User: The target is the POTRA domain of the cell division protein FtsQ from Zymomonas mobilis subsp. mobilis, and the binder is an antibody Fv.

Target sequence: FSVRHVEIVGLHHMDRQAIYDIASTQQNLAMPLVDLNAIRDRLLRFGWIEDARVSRRWPDTLVVDIVER

Starting design: VH: QVQLVQSGAEVKKPGASVKVSCKASGYTFLDYNINWMRQAPGQGLEWMGWIVPMKRRTTYADKFQGRVTFTLDTSISTAYMELSRLRSDDTAVYYCARMVAKGNKEYLDYWGQGTLVTVSS VL: DVVMTQSPLSLPVTLGQPASISCRSSQSLSSSLGNNFLHWYLQKPGQSPQLLIYLGSNRFSGVPDRFSGSGSGTDFTLKISRVEAEDVGVYYCMQDLHSPFTFGQGTKLEIK

Predicted complex (target, then binder):
Amino acid sequence: FSVRHVEIVGLHHMDRQAIYDIASTQQNLAMPLVDLNAIRDRLLRFGWIEDARVSRRWPDTLVVDIVER
Amino acid sequence: QVQLVQSGAEVKKPGASVKVSCKASGYTFLDYNINWMRQAPGQGLEWMGWIVPMKRRTTYADKFQGRVTFTLDTSISTAYMELSRLRSDDTAVYYCARMVAKGNKEYLDYWGQGTLVTVSS
Amino acid sequence: DVVMTQSPLSLPVTLGQPASISCRSSQSLSSSLGNNFLHWYLQKPGQSPQLLIYLGSNRFSGVPDRFSGSGSGTDFTLKISRVEAEDVGVYYCMQDLHSPFTFGQGTKLEIK
Repeated sequence: FSVRHVEIVGLHHMDRQAIYDIASTQQNLAMPLVDLNAIRDRLLRFGWIEDARVSRRWPDTLVVDIVER
Repeated sequence: QVQLVQSGAEVKKPGASVKVSCKASGYTFLDYNINWMRQAPGQGLEWMGWIVPMKRRTTYADKFQGRVTFTLDTSISTAYMELSRLRSDDTAVYYCARMVAKGNKEYLDYWGQGTLVTVSS
Repeated sequence: DVVMTQSPLSLPVTLGQPASISCRSSQSLSSSLGNNFLHWYLQKPGQSPQLLIYLGSNRFSGVPDRFSGSGSGTDFTLKISRVEAEDVGVYYCMQDLHSPFTFGQGTKLEIK
């Protein structure tokens, strides 16, 4: 299965489009091949983000769970 | 006026360590990430990693993992890069650069003047 | 690692003439929103790099409008509509989507 959807939770201040812009670079990749830690590290470059968790929800969804500062 | 002013040139022997400073002015230091790059003489640019000042969060490029450390002194708006176990192929100009974290966009906008580190026996 | 390949590596140009530099990446640098995580820098002789174009096509503050960036996916181009003497130096493309961040090998622009 390929990545078809990105679900983002935990945002209150940051623009959802900024998070989606990063995660959507993974669309159409095979789900097992997505490097979840690389996406998490990319997101942690934003100063507003306290923590991030990126996980797979099979068959085709990446879940990005954000904790803002 | 955004400025990044780096420490002066250094000559080191193989096996030693070097610590390069990068003093920021003209902006709120905690609001922008600092990236480190290097450029061997006559060669292209190589990214070494970044630090998020607000959280002191670091990422190192794999080839430098275990040899490089990024630190800060926020009281003087200064970032540091320390590279250990130096080899002759670490001879390069080392740069700090500010990463814009404004809104949804990120890119390196201002660079320090560079610090030449020469490793010779 | 994402390989960034620039062409040409050496670019002699007559003053006032156009110049074009190609950058190709081994992986896509585009999001589904149309953003391109590709930037262009100029390193003038004896200086540190300076930003010209960010996110594929946006001119940085103070950059003359004779500079333009275009492209998407894996293929990107920097154009200078009329080369001036101050444009001499080495041009680098850079991607910051994939870790590690990587640069092209550089294109040295010279006046003939």

What is the site like?

Advisor: It takes in two helical stretches of the target, around Q17 to Q26 and D41 to R45, along with nearby loop residues, E50 on a strand, and R69. Numbering runs sequentially along each chain, without an antibody scheme. All structures and binding outcomes here are computed predictions, not measurements.

User: The starting design is our first incumbent. What does light S30L, in CDR-L1, do to the strength of the complex?

Advisor: The starting design has no reliable modelled pose, so its residues have no contacts to report. The mutation is predicted to weaken the complex. The leucine variant cannot be placed reliably either, which leaves the cause open.

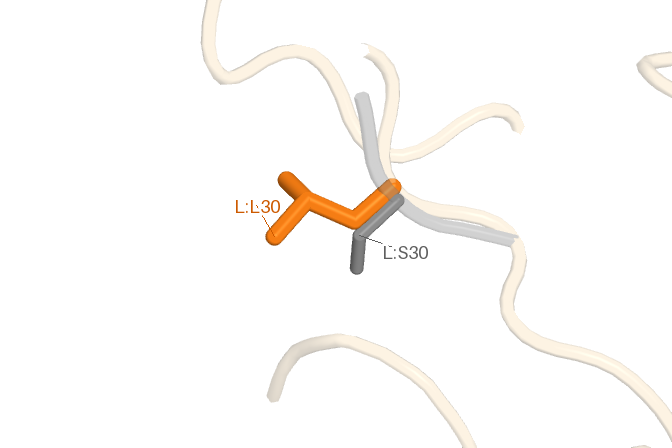
Light S30L is shown with the old binder laid onto the new pose, the old side chain gray and the new one orange; target residues, blue in close-ups, are too distant to appear here. Here and below, any dashes link polar atoms that lie close in one sampled model; the discussion ignores those that don't recur across predictions.

User: Is the effect of heavy M99W, in CDR-H3, on affinity positive, negative, or null?

Advisor: Negative, by prediction. Tryptophan may be too bulky and rigid for a place held by flexible methionine, though there is no dependable pose to confirm that.

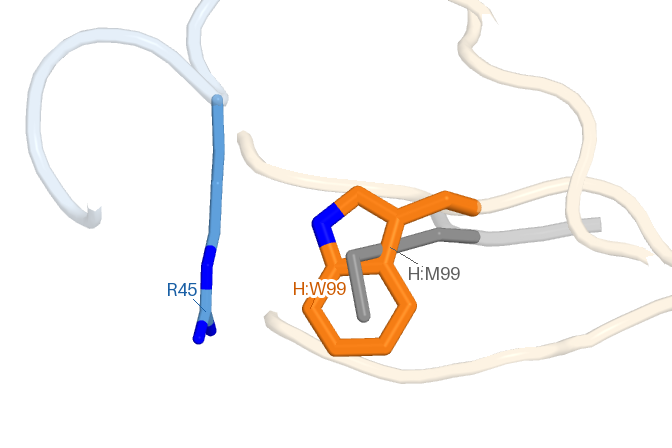
Heavy M99W is shown with target R45.

User: If heavy G103D and light F37N went in together, would the complex be more or less stable?

Advisor: Less stable, in the model. CDR-H3 exchanges a flexible glycine for a charge while CDR-L1 loses an aromatic ring, and either could be responsible.

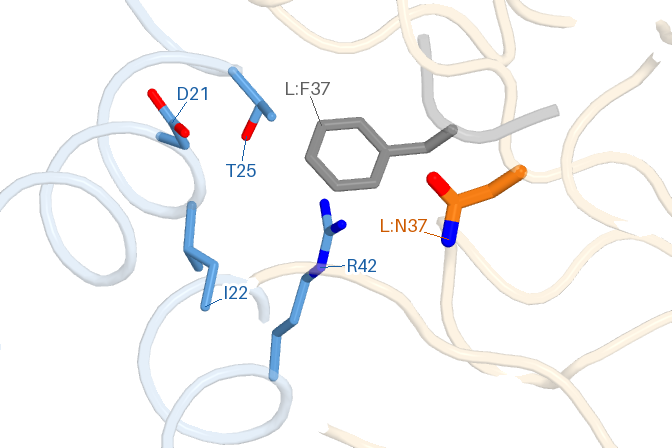
Light F37N is shown with target D21, I22, T25 and R42.

User: After light D96A, in CDR-L3, does the antibody bind more or less avidly?

Advisor: Less avidly, the prediction suggests. Alanine removes both charge and some bulk, and with the pose unresolved it is unclear which matters.

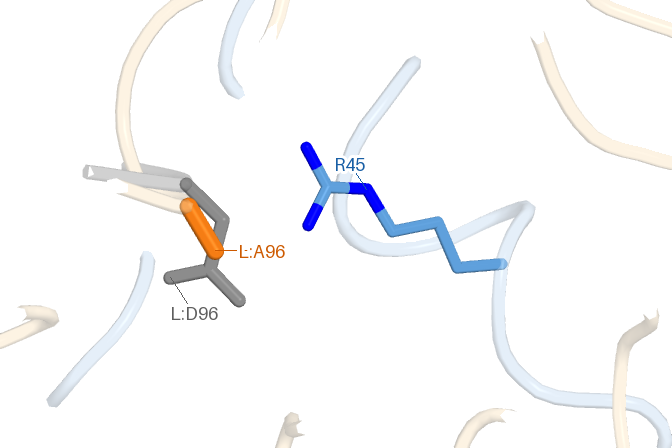
Light D96A is shown with target R45.

User: Does the neighbouring mutation, light L97T, reduce binding?

Advisor: Yes, it reduces predicted binding. Threonine is shorter and more polar than leucine, so it may give up useful hydrophobic surface.

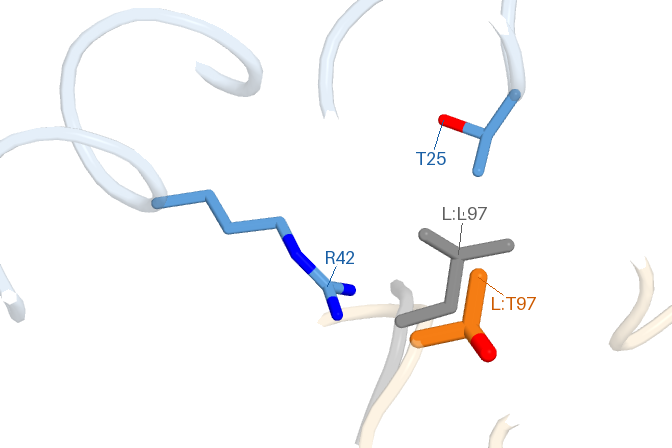
Light L97T is shown with target T25 and R42.

User: Should light F37K be considered a downgrade from the incumbent?

Advisor: Yes, a predicted downgrade. Both trials that put a polar residue here fare worse, and this one isolates the position, suggesting that the nonpolar ring is useful.

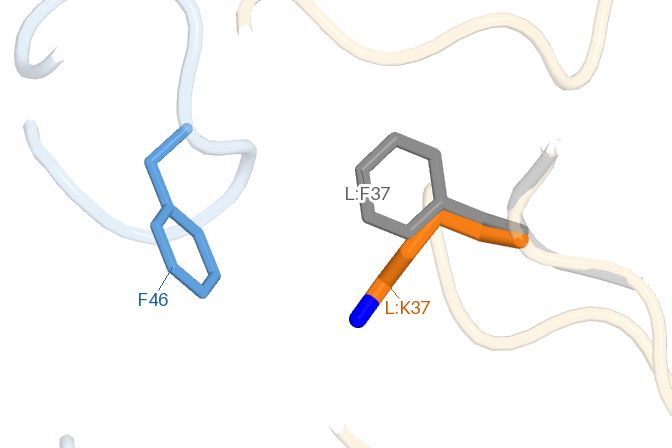
Light F37K is shown with target F46, the old binder laid onto the new pose.

User: What does light L33N, also in CDR-L1, do to the strength of the complex?

Advisor: It weakens the modelled complex. Asparagine is close to leucine in size, so its polarity is a plausible cause, although the contacts remain uncertain.

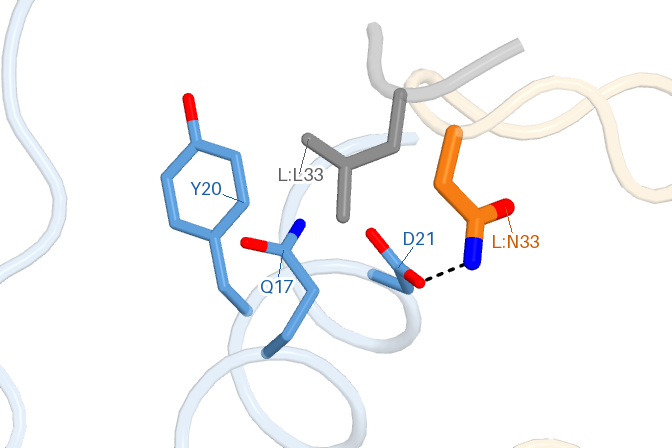
Light L33N is shown with target Q17, Y20 and D21.

User: In CDR-H2, is the effect of heavy M54Y on affinity positive, negative, or null?

Advisor: The computed effect is negative. A stiff ring may fit less easily than methionine, but that inference rests on chemistry alone.

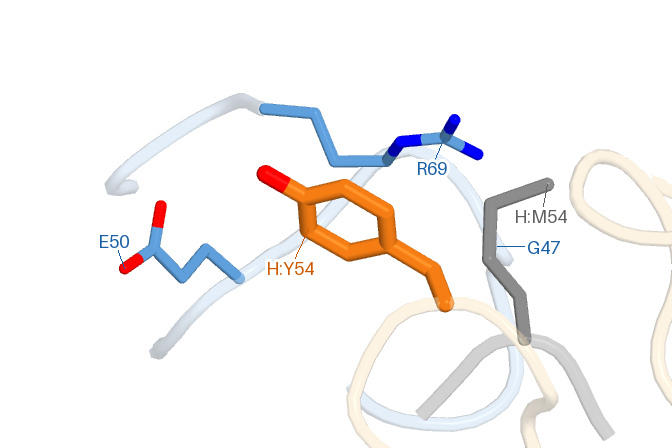
Heavy M54Y is shown with target G47, E50 and R69.

User: With light L33Y, would the complex be more or less stable?

Advisor: About equally stable, by prediction, so the starting design remains the incumbent. The pose is still unsettled. Since tyrosine is tolerated where asparagine is not, this position seems to favor a sizeable nonpolar surface.

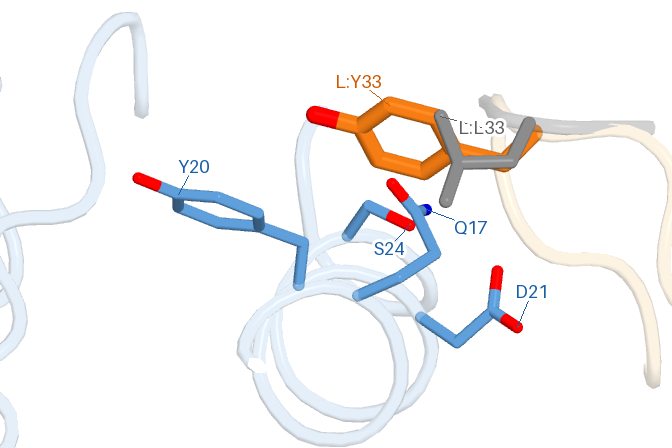
Light L33Y is shown with target Q17, Y20, D21 and S24.

User: After heavy N104S in CDR-H3 and light H98Y in CDR-L3, does the antibody bind more or less avidly?

Advisor: Neither old residue has contacts that can be trusted. The pair is predicted to bind more avidly, and both mutations are carried into a new incumbent.

There is now a well-defined pose. Heavy S104 rests against target A18 and D21, hydrogen bonds to D21, and uses its backbone to bond with target R42. Light Y98 hydrogen bonds to target Q26 and touches target A38. A small hydroxyl side chain may fit neatly beside the helix, while tyrosine may reach a partner that histidine cannot. The trial does not separate their contributions.

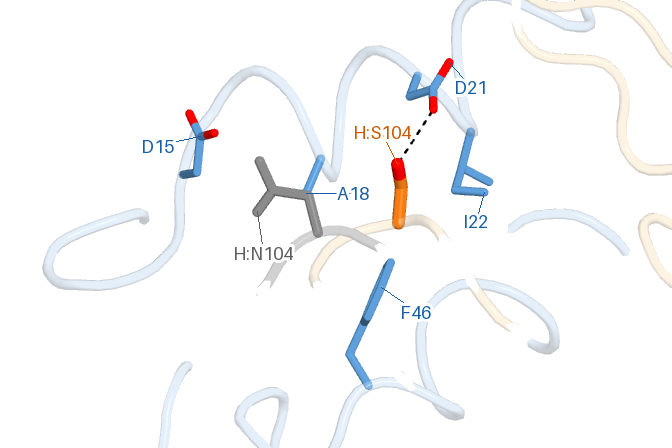
Heavy N104S is shown with target D15, A18, D21, I22 and F46.

User: Does heavy S104G together with light S31T reduce binding?

Advisor: In the incumbent, both serines touch and hydrogen bond to target D21, and heavy S104 also meets target A18 and R42. Yes, predicted binding falls sharply, and the pose becomes uncertain. Glycine removes a hydroxyl and loosens the loop, while threonine adds a methyl group that could crowd the contact. Either might disturb the fit around D21.

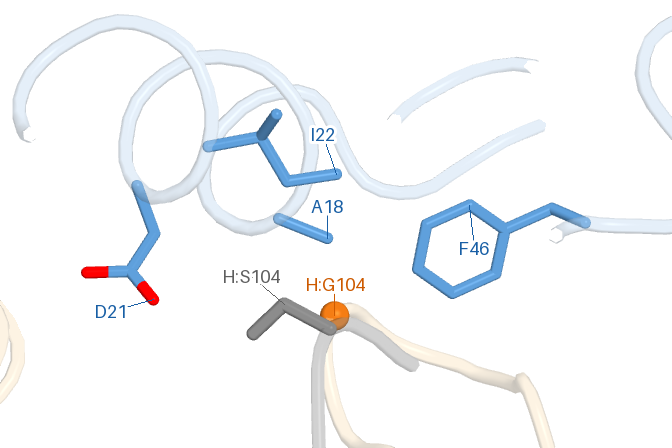
Heavy S104G is shown with target A18, D21, I22 and F46.

User: Would heavy E106I, in CDR-H3, count as a downgrade?

Advisor: Heavy E106 forms salt bridges with target R42 and R45 and lies against R45. Yes, replacing it is a large predicted downgrade, with no dependable pose left. Isoleucine cannot pair with either arginine, so the lost charge pairing is the likely cause.

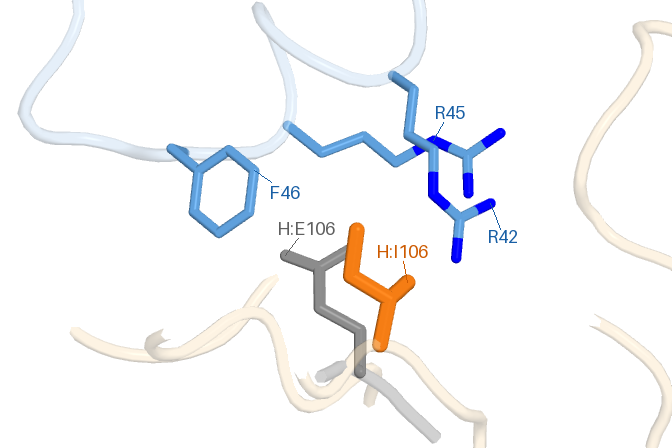
Heavy E106I is shown with target R42, R45 and F46.

User: What do heavy E106Q and light L33W together do to the strength of the complex?

Advisor: Heavy E106 holds those two arginines, and light L33 nestles against target Q17, Y20 and D21. The pair greatly weakens the modelled complex, and the binder's placement becomes unreliable. Glutamine keeps glutamate's shape without its charge, which fits a need for an acid there, but the bulky tryptophan could share the blame.

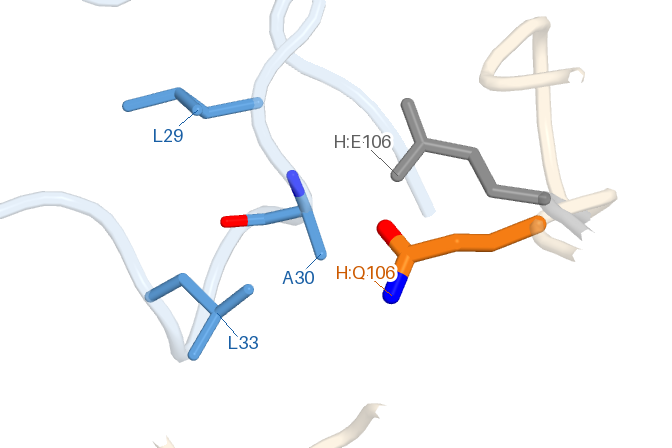
Heavy E106Q is shown with the target's L29, A30 and L33, the old binder laid onto the new pose.

User: Is the effect of heavy R57F with heavy S104G positive, negative, or null?

Advisor: Heavy R57, in CDR-H2, hydrogen bonds to the target backbone at L44 and E50, while heavy S104 meets target A18, D21 and R42. The predicted effect on affinity is strongly negative, and no clear pose survives. Phenylalanine cannot donate arginine's hydrogen bonds. However, S104G appears in both this loss and an earlier one, never alone, so the cause cannot be assigned.

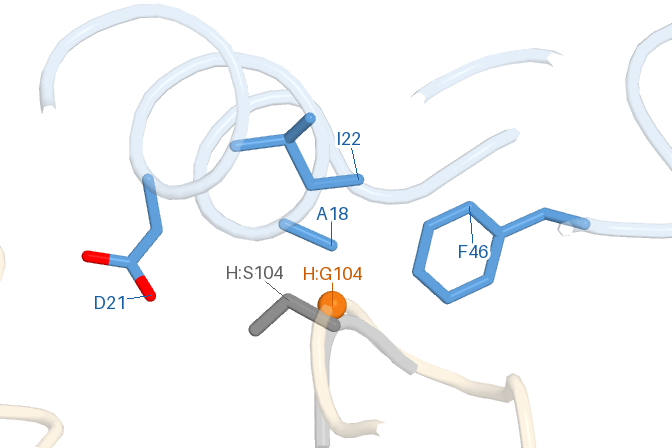
Heavy S104G is shown beside target A18, D21, I22 and F46.

User: If light D96Y went in, would the complex be more or less stable?

Advisor: Light D96 makes a backbone hydrogen bond to target R45. The variant is predicted to be about equally stable, so the incumbent keeps aspartate.

Tyrosine leans on target R42, and the backbone bond moves there too. Elsewhere, heavy W50 gains contact with target L44, heavy V52 with target R45, and heavy R57 bonds to the backbone of target I49, all without a net benefit. Tyrosine's packing may make up for the lost aspartate in a way that alanine, tried in the starting design, cannot.

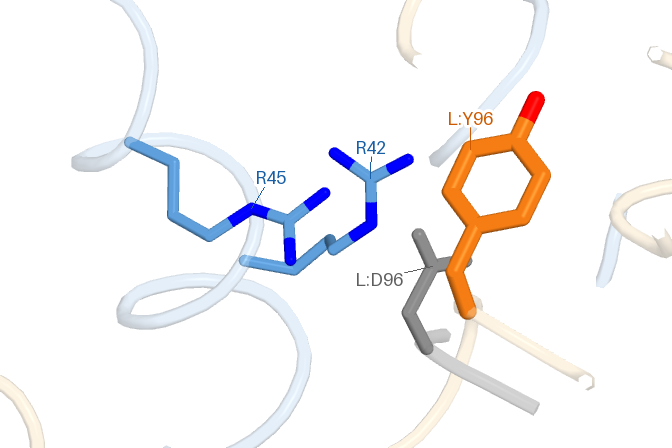
Light D96Y is shown with target R42 and R45.

User: After light S32G, in CDR-L1, does the antibody bind more or less avidly?

Advisor: Light S32 hydrogen bonds to target Q27 and, through its backbone, to target S24. The variant is expected to bind more avidly and becomes the incumbent. Glycine keeps the S24 bond and loses the one to Q27, so the contacts do not explain the gain. Perhaps its backbone freedom lets the loop sit with less strain.

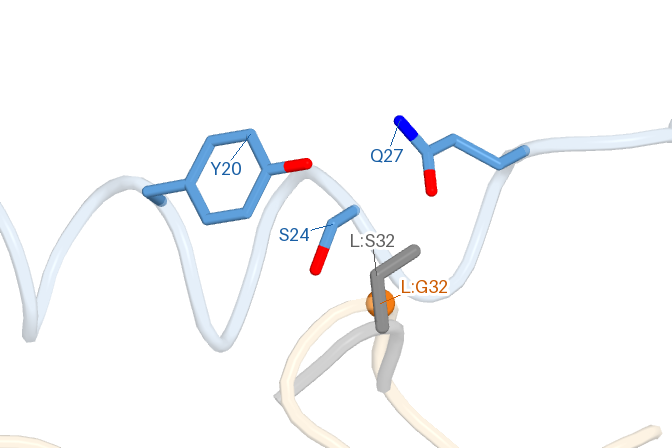
Light S32G is shown with target Y20, S24 and Q27.

User: Does heavy M99D reduce binding?

Advisor: Heavy M99 has no consistent contact with the target. No, the mutation greatly increases predicted binding, and it joins the incumbent.

Aspartate forms a salt bridge with target R45. It probably supplies a countercharge that neither methionine nor the earlier tryptophan can offer. Heavy K55 also gains a salt bridge with target E50, and heavy R57 gains bonds to the target backbone at F46 and I49. Meanwhile heavy S104 loses its contacts with target A18 and D21, so those appear dispensable in this design.

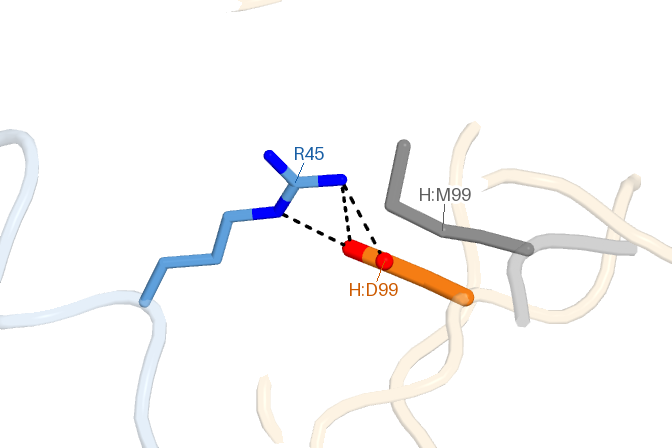
Heavy M99D is shown with target R45.

User: Should heavy V52D with light D96Q be considered a downgrade from this incumbent?

Advisor: Heavy V52, in CDR-H2, rests against target R45. Light D96 now touches and forms a salt bridge with that same arginine, and its backbone bonds to target R42. Yes, the pair is a large predicted downgrade.

The pose shifts: heavy D52 finds no lasting partner, and light Q96 makes only a backbone bond to target R45. Heavy N33 loses its bond to the R45 backbone, heavy M54 leaves target R69, and heavy K55 trades its bridge with target E50 for contacts at F46 and G47. Lost nonpolar cover, lost charge, or both may unsettle the fit around R45.

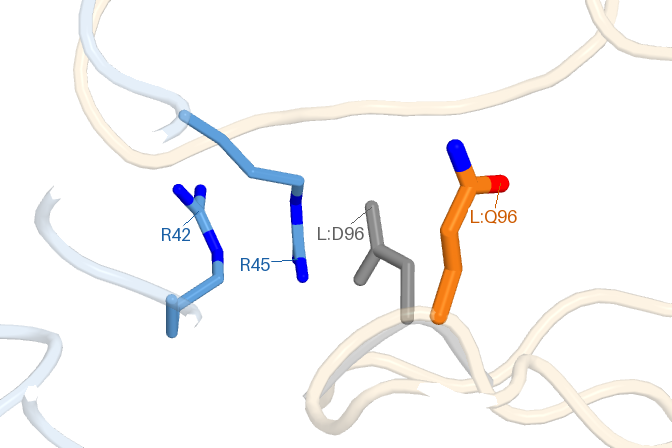
Light D96Q is shown with target R42 and R45.

User: Which design comes out best overall?

Advisor: The one carrying heavy M99D and N104S with light S32G and H98Y. It is predicted to bind far better than the start and has a confidently modelled interface.

Its sequence: VH: QVQLVQSGAEVKKPGASVKVSCKASGYTFLDYNINWMRQAPGQGLEWMGWIVPMKRRTTYADKFQGRVTFTLDTSISTAYMELSRLRSDDTAVYYCARDVAKGSKEYLDYWGQGTLVTVSS VL: DVVMTQSPLSLPVTLGQPASISCRSSQSLSSGLGNNFLHWYLQKPGQSPQLLIYLGSNRFSGVPDRFSGSGSGTDFTLKISRVEAEDVGVYYCMQDLYSPFTFGQGTKLEIK

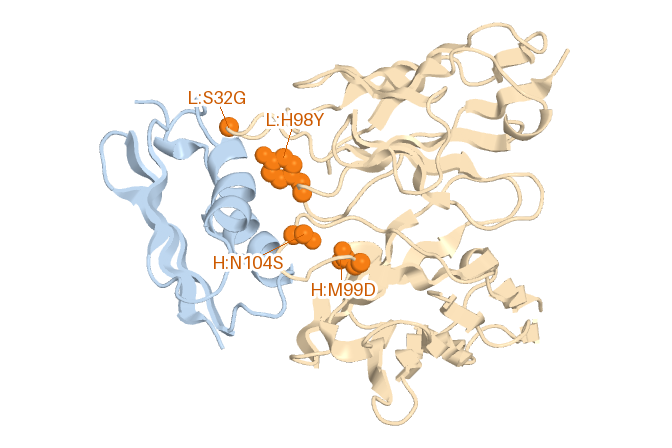
The whole final complex is shown with the target pale blue, the binder pale orange, and side chains that differ from the start as orange spheres.

User: What does this target want from a binder?

Advisor: The predictions favor well-placed acids facing target R42 and R45. Heavy D99 pairs with R45 and heavy E106 with R42, and single mutations support both. Light D96 adds another bridge to R45, although tyrosine is tolerated there in an earlier incumbent. Heavy W50, heavy V52 and light F101 surround R45 with nonpolar surface.

Along the target helix from Q17 to Q26, they favor hydrophobic side chains at light 33, 37 and 97, and glycine at light 32. Light S31 and N35 hydrogen bond to target D21, and light Y98 to Q26, though Y98's benefit is seen only together with heavy S104. In CDR-H2, heavy M54 meets target R69, K55 pairs with target E50, and R57 bonds to the target backbone; neither basic residue is tested alone.

The predictions argue against removing the charge at heavy 106, putting large rings at heavy 54 or 99, and trading the light chain's hydrophobic residues for small polar or charged ones. They also disfavor heavy V52D combined with light D96Q, which suggests that an acid near target R45 helps only where it can actually pair with it.